A surface that mixes exposed hydrophobic side chains with charged and polar ones poses a double problem: a binder has to cover the nonpolar groups while compensating any charge it takes out of water. The target here, a laccase domain-containing protein from Synergistota, presents such a surface, built largely from loops.

Target sequence: MTNRGFECRDEKRQKELRLIMPEELQSQFFATIYCRGELMDGTEGDPEKIWAALSSNFNNVQLVAPYQVHGTTIIPSSSSFALPLRPEADGVLIDTSSNSMASLRFADCCPVVIAAYSPEPWMLLLHSGFIGTAKNIVGRSLAGLSENKPGWKSESIRAWIGPCICKDCYSRKMEDPSTQNALTAFSPDNYCKKNGVVYFDIKGEIKRQLMQCGLPYDNIYGAEGCTCCNNDFYYSYRAGDERTRIFLLGGNTTKQA

The starting minibinder has 63 residues and meets the target with a strand, a helix and an acidic C-terminal tail.

Starting sequence: VKATADKDPDGNIKTEITAPLSATLAEVEAATKVVLRYIERKIKKANGEDPGRDGDGDDADDN

Computed backbone of the complex, before any changes:
């Protein structure tokens, strides 16, 4: 189904969601979300260990794996430090000049991928968790991109909202300062106050942010499920996965072996 | 500003930062912070210590 935008795979006891891209984007970029499985269990979310296992599948190119700080900084994969160094960022911009793969990791926070092929091709990998969503990393990254790229045409842009914790599983204490800050940032449609806690719809707010940036509704895809509810398929910090992570990997299509 | 890190066959940690004289202090500080984080984690691991929680990529909080 085109509105899903993801293909579920389970090879060698490792669950994956491969992003389904239109032909114009597929010729330039690919992205895969590694979910629960033997590789991700064994590497415990450590990008060095993950890349040691995966790099031969991608011609042993380097990996740009930011140290994620729940901010809004986007770094270009083409000029950023690669493993074993991890520059601070919560997003990576990939374009045709990028020779490295790029990754981000998650447990309950939302992986967001945005890509366009016209007027020129680019792909963004974003870490949009509770704090990042409240800071509007989606809107900030697209605004910053338009200052450095000739923009994008609405028919060429697509977004993929990856697996994250659902509103039924994601409650926060009302008195928490980060909760109070998020109440000023999230749409009232995307939270519910109940018995001293606030339930936040992170996926819903990301979708709203994407549409506010001008992405057509039909060009926004969402992965099914919840990282906490579907803990047999996804890692979730709230469900007890303290060290293991979902791993988003993206790059130029030509880097696949 | 460029930075690299490598494993030394002698068991040392080797890192390098190369900065043109035109580099800003902010650029150098950013590269230095990245290198320092790498060194700290490697030293902790080599000593059998927990390198500390790496909370990146999760949404942990106090609730």
């Amino acid at each position: 189904m085109t509105n899903r935008g993801f293909e579920c795979r389970d090879e060698k006891r490792q669950k994956e969601l491969r992003l389904i891209m239109p032909e114009e984007l597929q010729s330039q970029f690919f992205a895969t979300i590694y979910c629960r499985g033997e590789l991700m269990d064994g590497t415990e979310g450590d990008p060095e260990k993950i890349w040691a296992a995966l790099s031969s599948n991608f011609n042993n190119v380097q990996l740009v794996a930011p140290y994620q700080v729940h901010g809004t900084t986007i770094i270009p994969s083409s000029s950023s430090f690669a493993l074993p160094l991890r520059p601070e960022a919560d997003g990576v911009l990939i374009d045709t000049s990028s020779n490295s793969m790029a990754s981000l990791r998650f447990a309950d926070c939302c992986p967001v991928v945005i890509a366009a092929y016209s007027p020129e091709p680019w792909m963004l990998l974003l870490h949009s968790g509770f704090i990042g969503t409240a800071k509007n990393i989606v809107g900030r990254s697209l605004a910053g991109l338009s200052e450095n790229k000739p923009g994008w045409k609405s028919e060429s842009i697509r977004a993929w909202i990856g697996p994250c914790i659902c509103k039924d599983c994601y409650s926060r204490k009302m008195e928490d300062p980060s909760t109070q800050n998020a109440l000023t940032a999230f749409s009232p449609d995307n939270y519910c106050k109940k018995n001293g806690v606030v339930y936040f719809d992170i996926k819903g707010e990301i979708k709203r942010q994407l549409m506010q940036c001008g992405l057509p509704y039909d060009n926004i895809y969402g992965a099914e499920g919840c990282t906490c509810c579907n803990n047999d398929f996804y890692y979730s910090y709230r469900a007890g996965d303290e060290r293991t992570r979902i791993f988003l990997l993206g790059g130029n299509t030509t880097k696949q072996a | 500003v460029k930075a690299t890190a490598d494993k030394d066959p002698d068991g040392n940690i080797k890192t390098e930062i190369t900065a043109p004289l035109s580099a800003t202090l902010a650029e150098v500080e950013a590269a230095t912070k990245v290198v320092l984080r790498y060194i700290e984690r490697k030293i902790k691991k080599a000593n059998g210590e927990d390198p500390g929680r790496d909370g990146d990529g999760d949404d942990a909080d106090d609730n």

All structures and binding outcomes here are computed predictions, not measurements. Each design is made from, and compared with, the parent sequence, meaning the best one up to that point. Replacements are always in the binder.

## Design 1: positions 34, 37 and 62

With V34->Y + R37->Y + D62->N, predicted affinity decreases sharply. In the parent's helix, V34 nestles among target F81, L85, R86 and P87, while R37 lies against target Y67 and forms a salt bridge with target E88. D62, in the tail, has no lasting partner. The variant cannot be placed reliably, so its contacts are unknown. Tyrosine may be too large for the space valine fills, but the effects of the replacements cannot be separated.

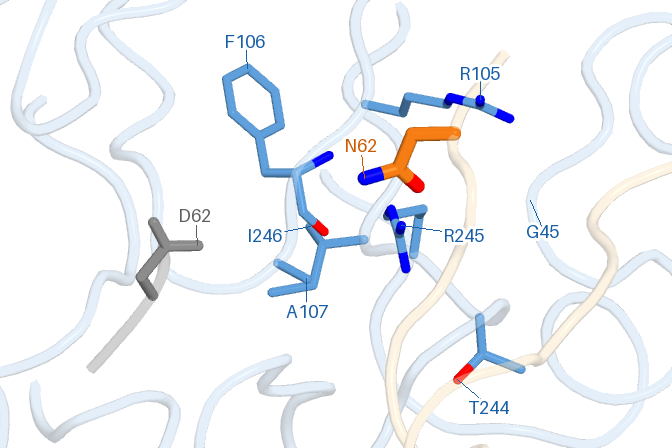
D62->N, with the variant overlaid on the parent's pose, showing the old side chain in gray, the new one in orange and target residues including R105, F106 and R245 in blue. These views use one predicted model apiece and draw its polar contacts as dashes; the description keeps to bonds found in a majority of the models.

## Design 2: positions 3, 37 and 61

A3->V + R37->K + D61->L is predicted to destabilize the complex severely. In the parent, strand residue A3 touches target F81, R37 pairs with target E88, and tail residue D61 pairs with target R172. Leucine cannot keep that last salt bridge, and valine might crowd the aromatic ring, although there is no dependable model of the variant to check either idea. The starting sequence remains the parent.

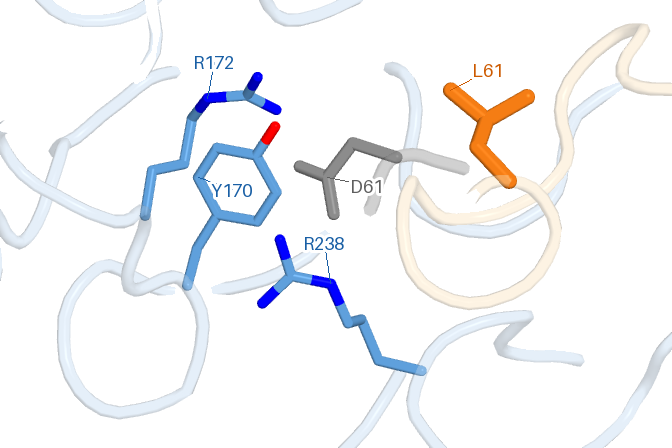
D61->L superimposed on the parent's pose, beside target Y170, R172 and R238.

## Design 3: position 37

Predicted affinity increases with R37->D alone. This helix position gives up its contact with target Y67, its hydrogen bond to the backbone of target R86 and its salt bridge with target E88, and now puts a negative charge near that glutamate. The local chemistry therefore does not explain the gain.

The binder also shifts: its R41 comes to rest on target Y67, its R53 hydrogen bonds to target Y237, and its D59 leaves target C109. Removing the long arginine may allow a better overall fit. R37->D is carried forward.

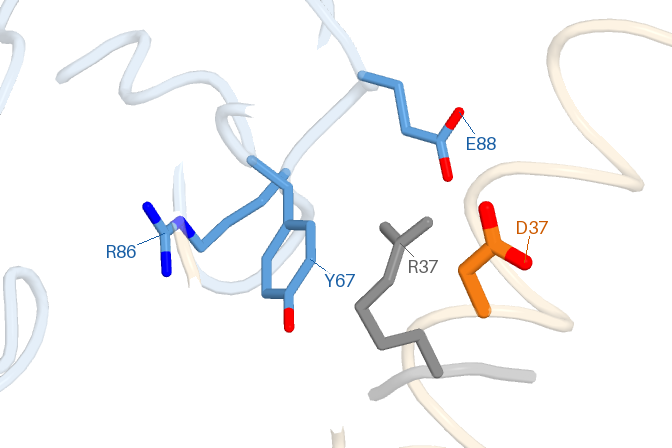
R37->D with target Y67, R86 and E88.

## Design 4: positions 34, 41 and 59

V34->Y + R41->Y + D59->F brings a large decrease in predicted affinity. The parent holds V34 against target F81, L85 and P87, R41 against target Y67, and D59 against target Y237. With aromatic rings at these positions, no trustworthy binding mode emerges. Both designs containing V34->Y fare badly, which suggests limited room there, though neither tests it alone.

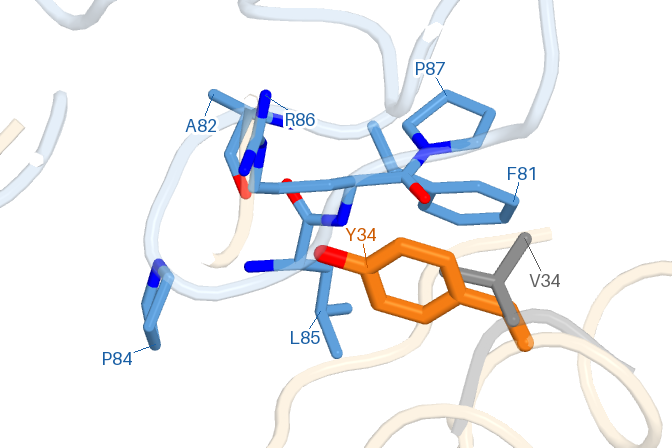
V34->Y laid over the parent's pose, among target F81, P84, L85 and P87.

## Design 5: position 30

A30->Y is predicted to stabilize the complex. The alanine, on the binder's helix, only grazes target F81, whereas tyrosine reaches far enough to lie against it. Binder V35 also comes into contact with target L85. The likely benefit is fuller burial of an exposed aromatic ring, from a position with room for a large side chain. A30->Y joins R37->D in the parent sequence.

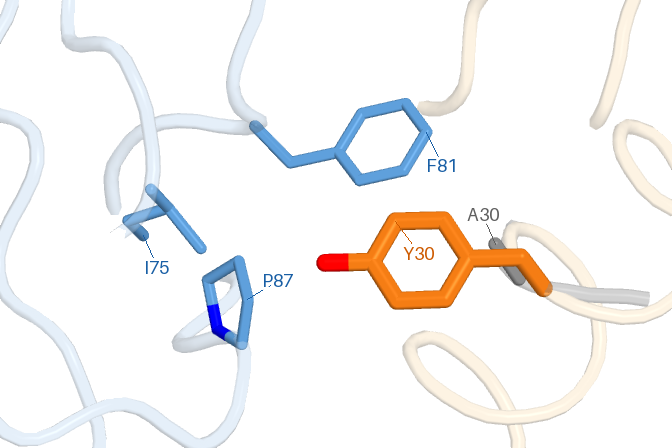
A30->Y with target I75, F81 and P87.

## Design 6: position 54

D54->Y leaves predicted affinity about the same. In the parent's tail, D54 looks important: it forms salt bridges with target R86 and R105, hydrogen bonds to the backbone of target Q68 and touches target Y67. The tyrosine merely brushes target E242 and R245 in a shifted pose, and binder D56 loses its salt bridge to target R245. Perhaps the tail's polar contacts do little more than repay the cost of shedding water. The replacement is not kept.

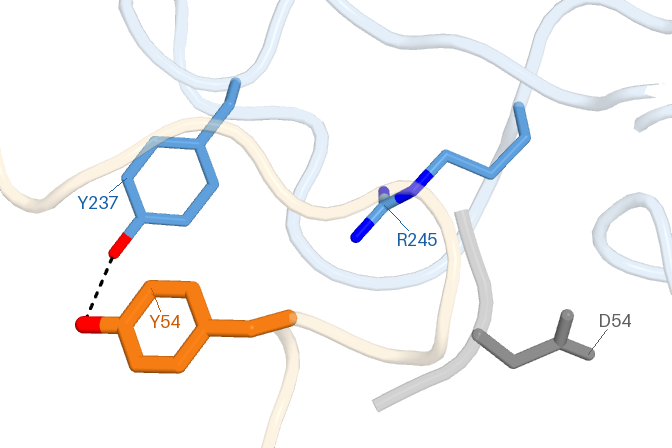
D54->Y near target Y237 and R245, with the parent overlaid on the new pose.

## Design 7: positions 5, 41 and 62

Predicted affinity decreases steeply for A5->L + R41->A + D62->S. The parent's A5 sits against target L85, its R41 contacts target Y67 and hydrogen bonds to the backbone of target R86, and its D62 pairs with target R172. The variant's placement is too uncertain to interpret. Crowding at the strand and loss of the helix arginine are both plausible causes.

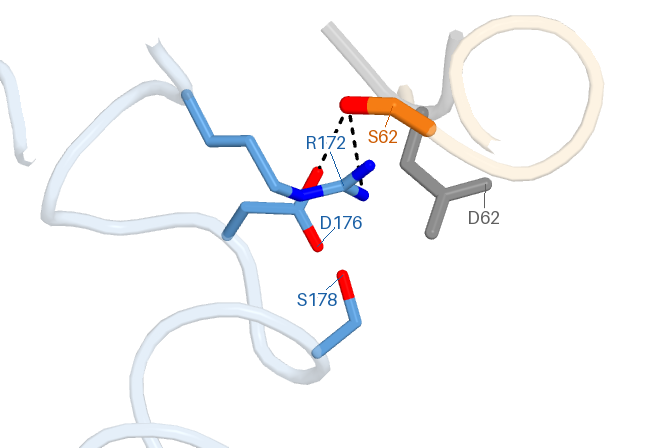
D62->S with target R172, D176 and S178.

## Design 8: positions 53, 55 and 57

R53->D + G55->D + G57->R has little effect on predicted affinity. Binder position 53, without a stable partner in the current parent, gains a backbone hydrogen bond to target Y67. Position 55 trades a backbone hydrogen bond with target Q68 for one with target R245, plus a salt bridge to target R105. R57, like the glycine before it, only skims the surface near target H70. Binder D56 loses its pairing with target R245, so gains and losses may cancel. The parent sequence stands.

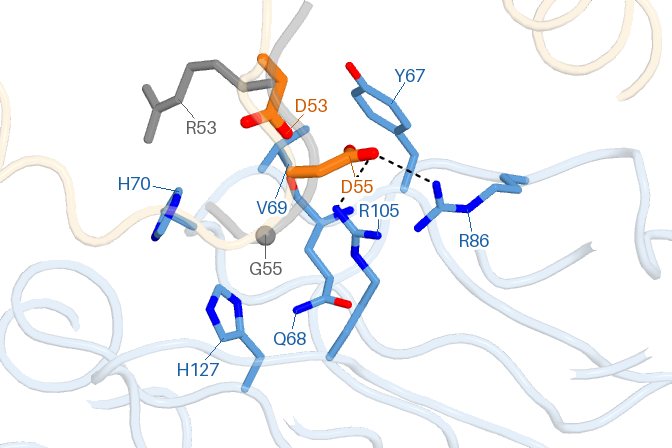
R53->D + G55->D with target residues including Y67, Q68, H70 and R105.

## Design 9: position 52

G52->D is predicted neither to stabilize nor to destabilize the complex appreciably. The tail glycine makes only glancing contact with target Y67, while aspartate forms a salt bridge with target R86 and a backbone hydrogen bond to target R105. The charges are complementary, but the cost of ordering a flexible segment may offset the attraction. Glycine is retained.

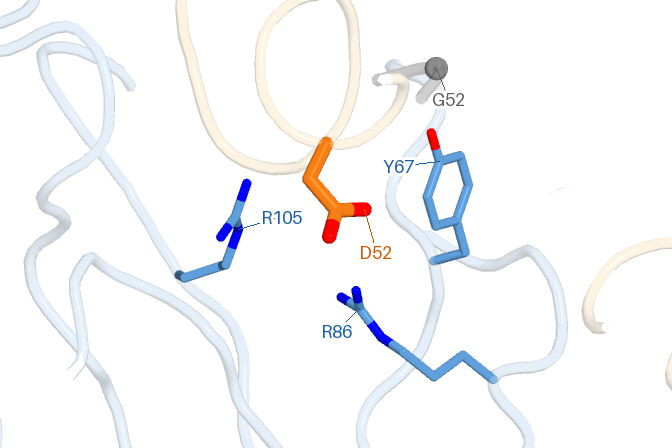
G52->D beside target Y67, R86 and R105, with the parent superimposed on the new pose.

## Design 10: position 62

Predicted affinity holds steady with D62->A. The aspartate's salt bridge to target R172 gives way to nonpolar contact with the same arginine. That ion pair appears dispensable, which hints that the drop in design 7 owes more to its strand or helix replacement. The parent is unchanged.

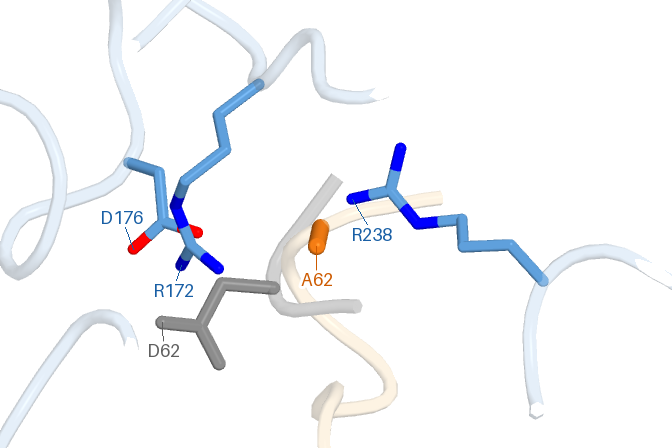
D62->A near target R172, D176 and R238, with the parent laid over the new pose.

## Design 11: positions 2, 3 and 31

K2->R + A3->L + A31->E is predicted to destabilize the complex greatly. All of these positions face target F81 in the parent: K2 is at the edge of contact, while A3 on the strand and A31 on the helix press against the ring. No reliable arrangement is found for the variant. The alanines probably leave a hollow for the phenylalanine, which leucine could obstruct and glutamate could make too polar, but no single replacement can be blamed.

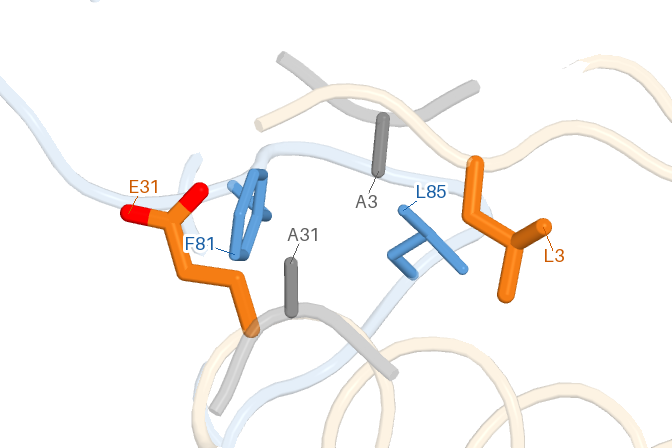
A3->L + A31->E overlaid on the parent's pose, with target F81 and L85.

## Design 12: position 59

With D59->L, predicted affinity is essentially unchanged. The tail aspartate touches target Y237 and lies near the like charge of target D108. Leucine removes that repulsion and fits against target A107, D108 and Y237. These contacts look more favorable, so they do not account for the flat result. D59 stays.

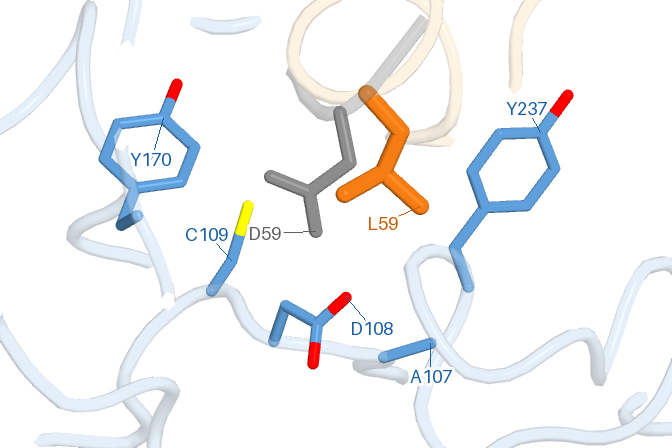
D59->L with target A107, D108, C109, Y170 and Y237.

## Design 13: position 54

D54->Q makes no real difference to predicted affinity. Glutamine keeps none of the aspartate's contacts with target Y67, Q68, R86 and R105. Binder D56, however, leaves target R245 to pair with target R86 and lie against target Y67 and R105. A neighboring acid seems able to stand in for the missing one. The parent sequence is kept.

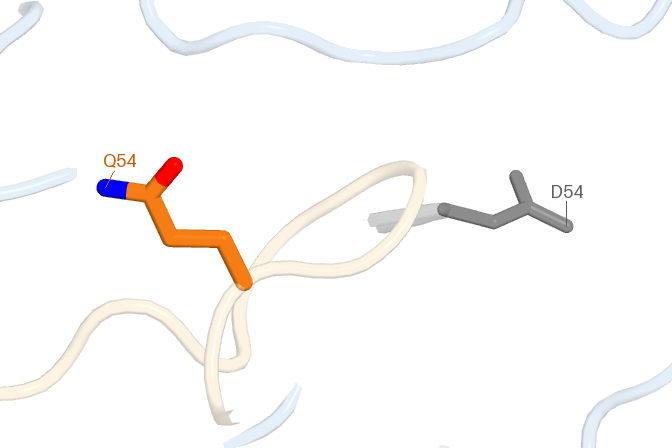
D54->Q, with the parent overlaid on the new pose and no target residue near enough to draw.

## Design 14: positions 5, 38 and 63

A large decrease in predicted affinity follows A5->G + Y38->F + N63->D. In the parent, A5 touches target L85, Y38 covers target P84 and L85, and N63 rests on target R172 and K173, hydrogen bonding to the latter's backbone. The variant has no well-defined position on the target. Glycine could loosen the strand, phenylalanine lacks a possibly useful hydroxyl, and aspartate adds charge to an already acidic tail; any of these might contribute.

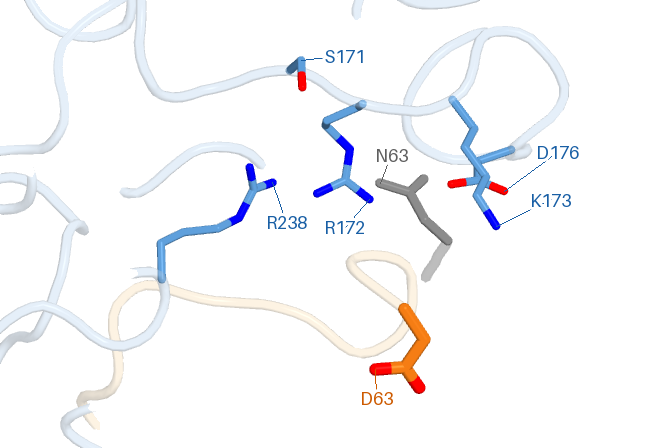
N63->D with target residues including R172, K173 and D176.

## Design 15: positions 6, 54 and 62

For D6->G + D54->T + D62->N, predicted affinity increases. Strand position 6, previously without a lasting contact, now lightly touches target P84, and T54 gives up the aspartate's polar network. In a shifted pose, position 62 leaves target R172: the asparagine settles against target R105 and F106 and hydrogen bonds to target H127, R245 and the backbone of A107. Binder D59 gains a hydrogen bond to target Y170, while binder V35 and D56 lose their respective contacts with target L85 and R245.

An amide both donates and accepts hydrogen bonds, which may suit this polar site. Still, D62->N is never tested alone and also appears in design 1, so the gain belongs to the combination. All three replacements are kept.

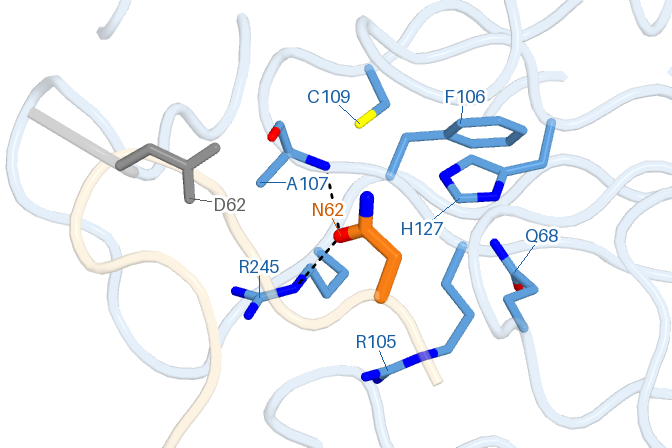
D62->N among target R105, F106, A107, H127 and R245, with the parent superimposed on the new pose.

## What the target wants from a binder

Design 15 ranks highest, with predicted affinity far above that of the start. It carries D6->G + A30->Y + R37->D + D54->T + D62->N.

Final sequence: VKATAGKDPDGNIKTEITAPLSATLAEVEYATKVVLDYIERKIKKANGEDPGRTGDGDDADNN

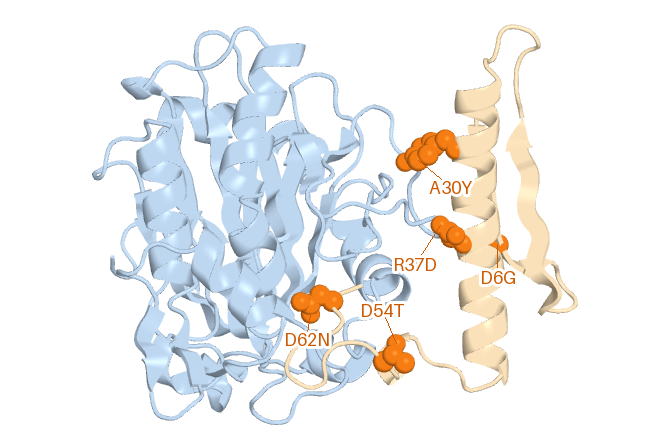
The whole final complex, with the target in pale blue, the binder in pale orange and side chains that differ from the start as orange spheres.

The predictions favor a close nonpolar fit around target F81, P84, L85 and P87. The binder supplies it with small side chains at A3, A5 and A31, a compact hydrophobic one at V34, and aromatic rings at Y30 and Y38. Alongside, binder K33 and K42 pair with target E88 and E48, and the long side chain of binder R41 reaches target Y67 and the R86 backbone. At binder position 37, aspartate is favored over arginine despite the nearby target E88.

The tail is more tolerant, and single replacements at 52, 54, 59 and 62 change its contacts with little effect on predicted affinity. Its best modelled arrangement puts the acidic D56 and D59 by target R172, and the neutral amide of N62 by target H127 and R245.

The predictions argue against adding bulk or charge at binder positions 3, 5, 31 and 34, and against trimming A5 or Y38 or replacing R41, although each of these cautions rests on designs with several replacements at once.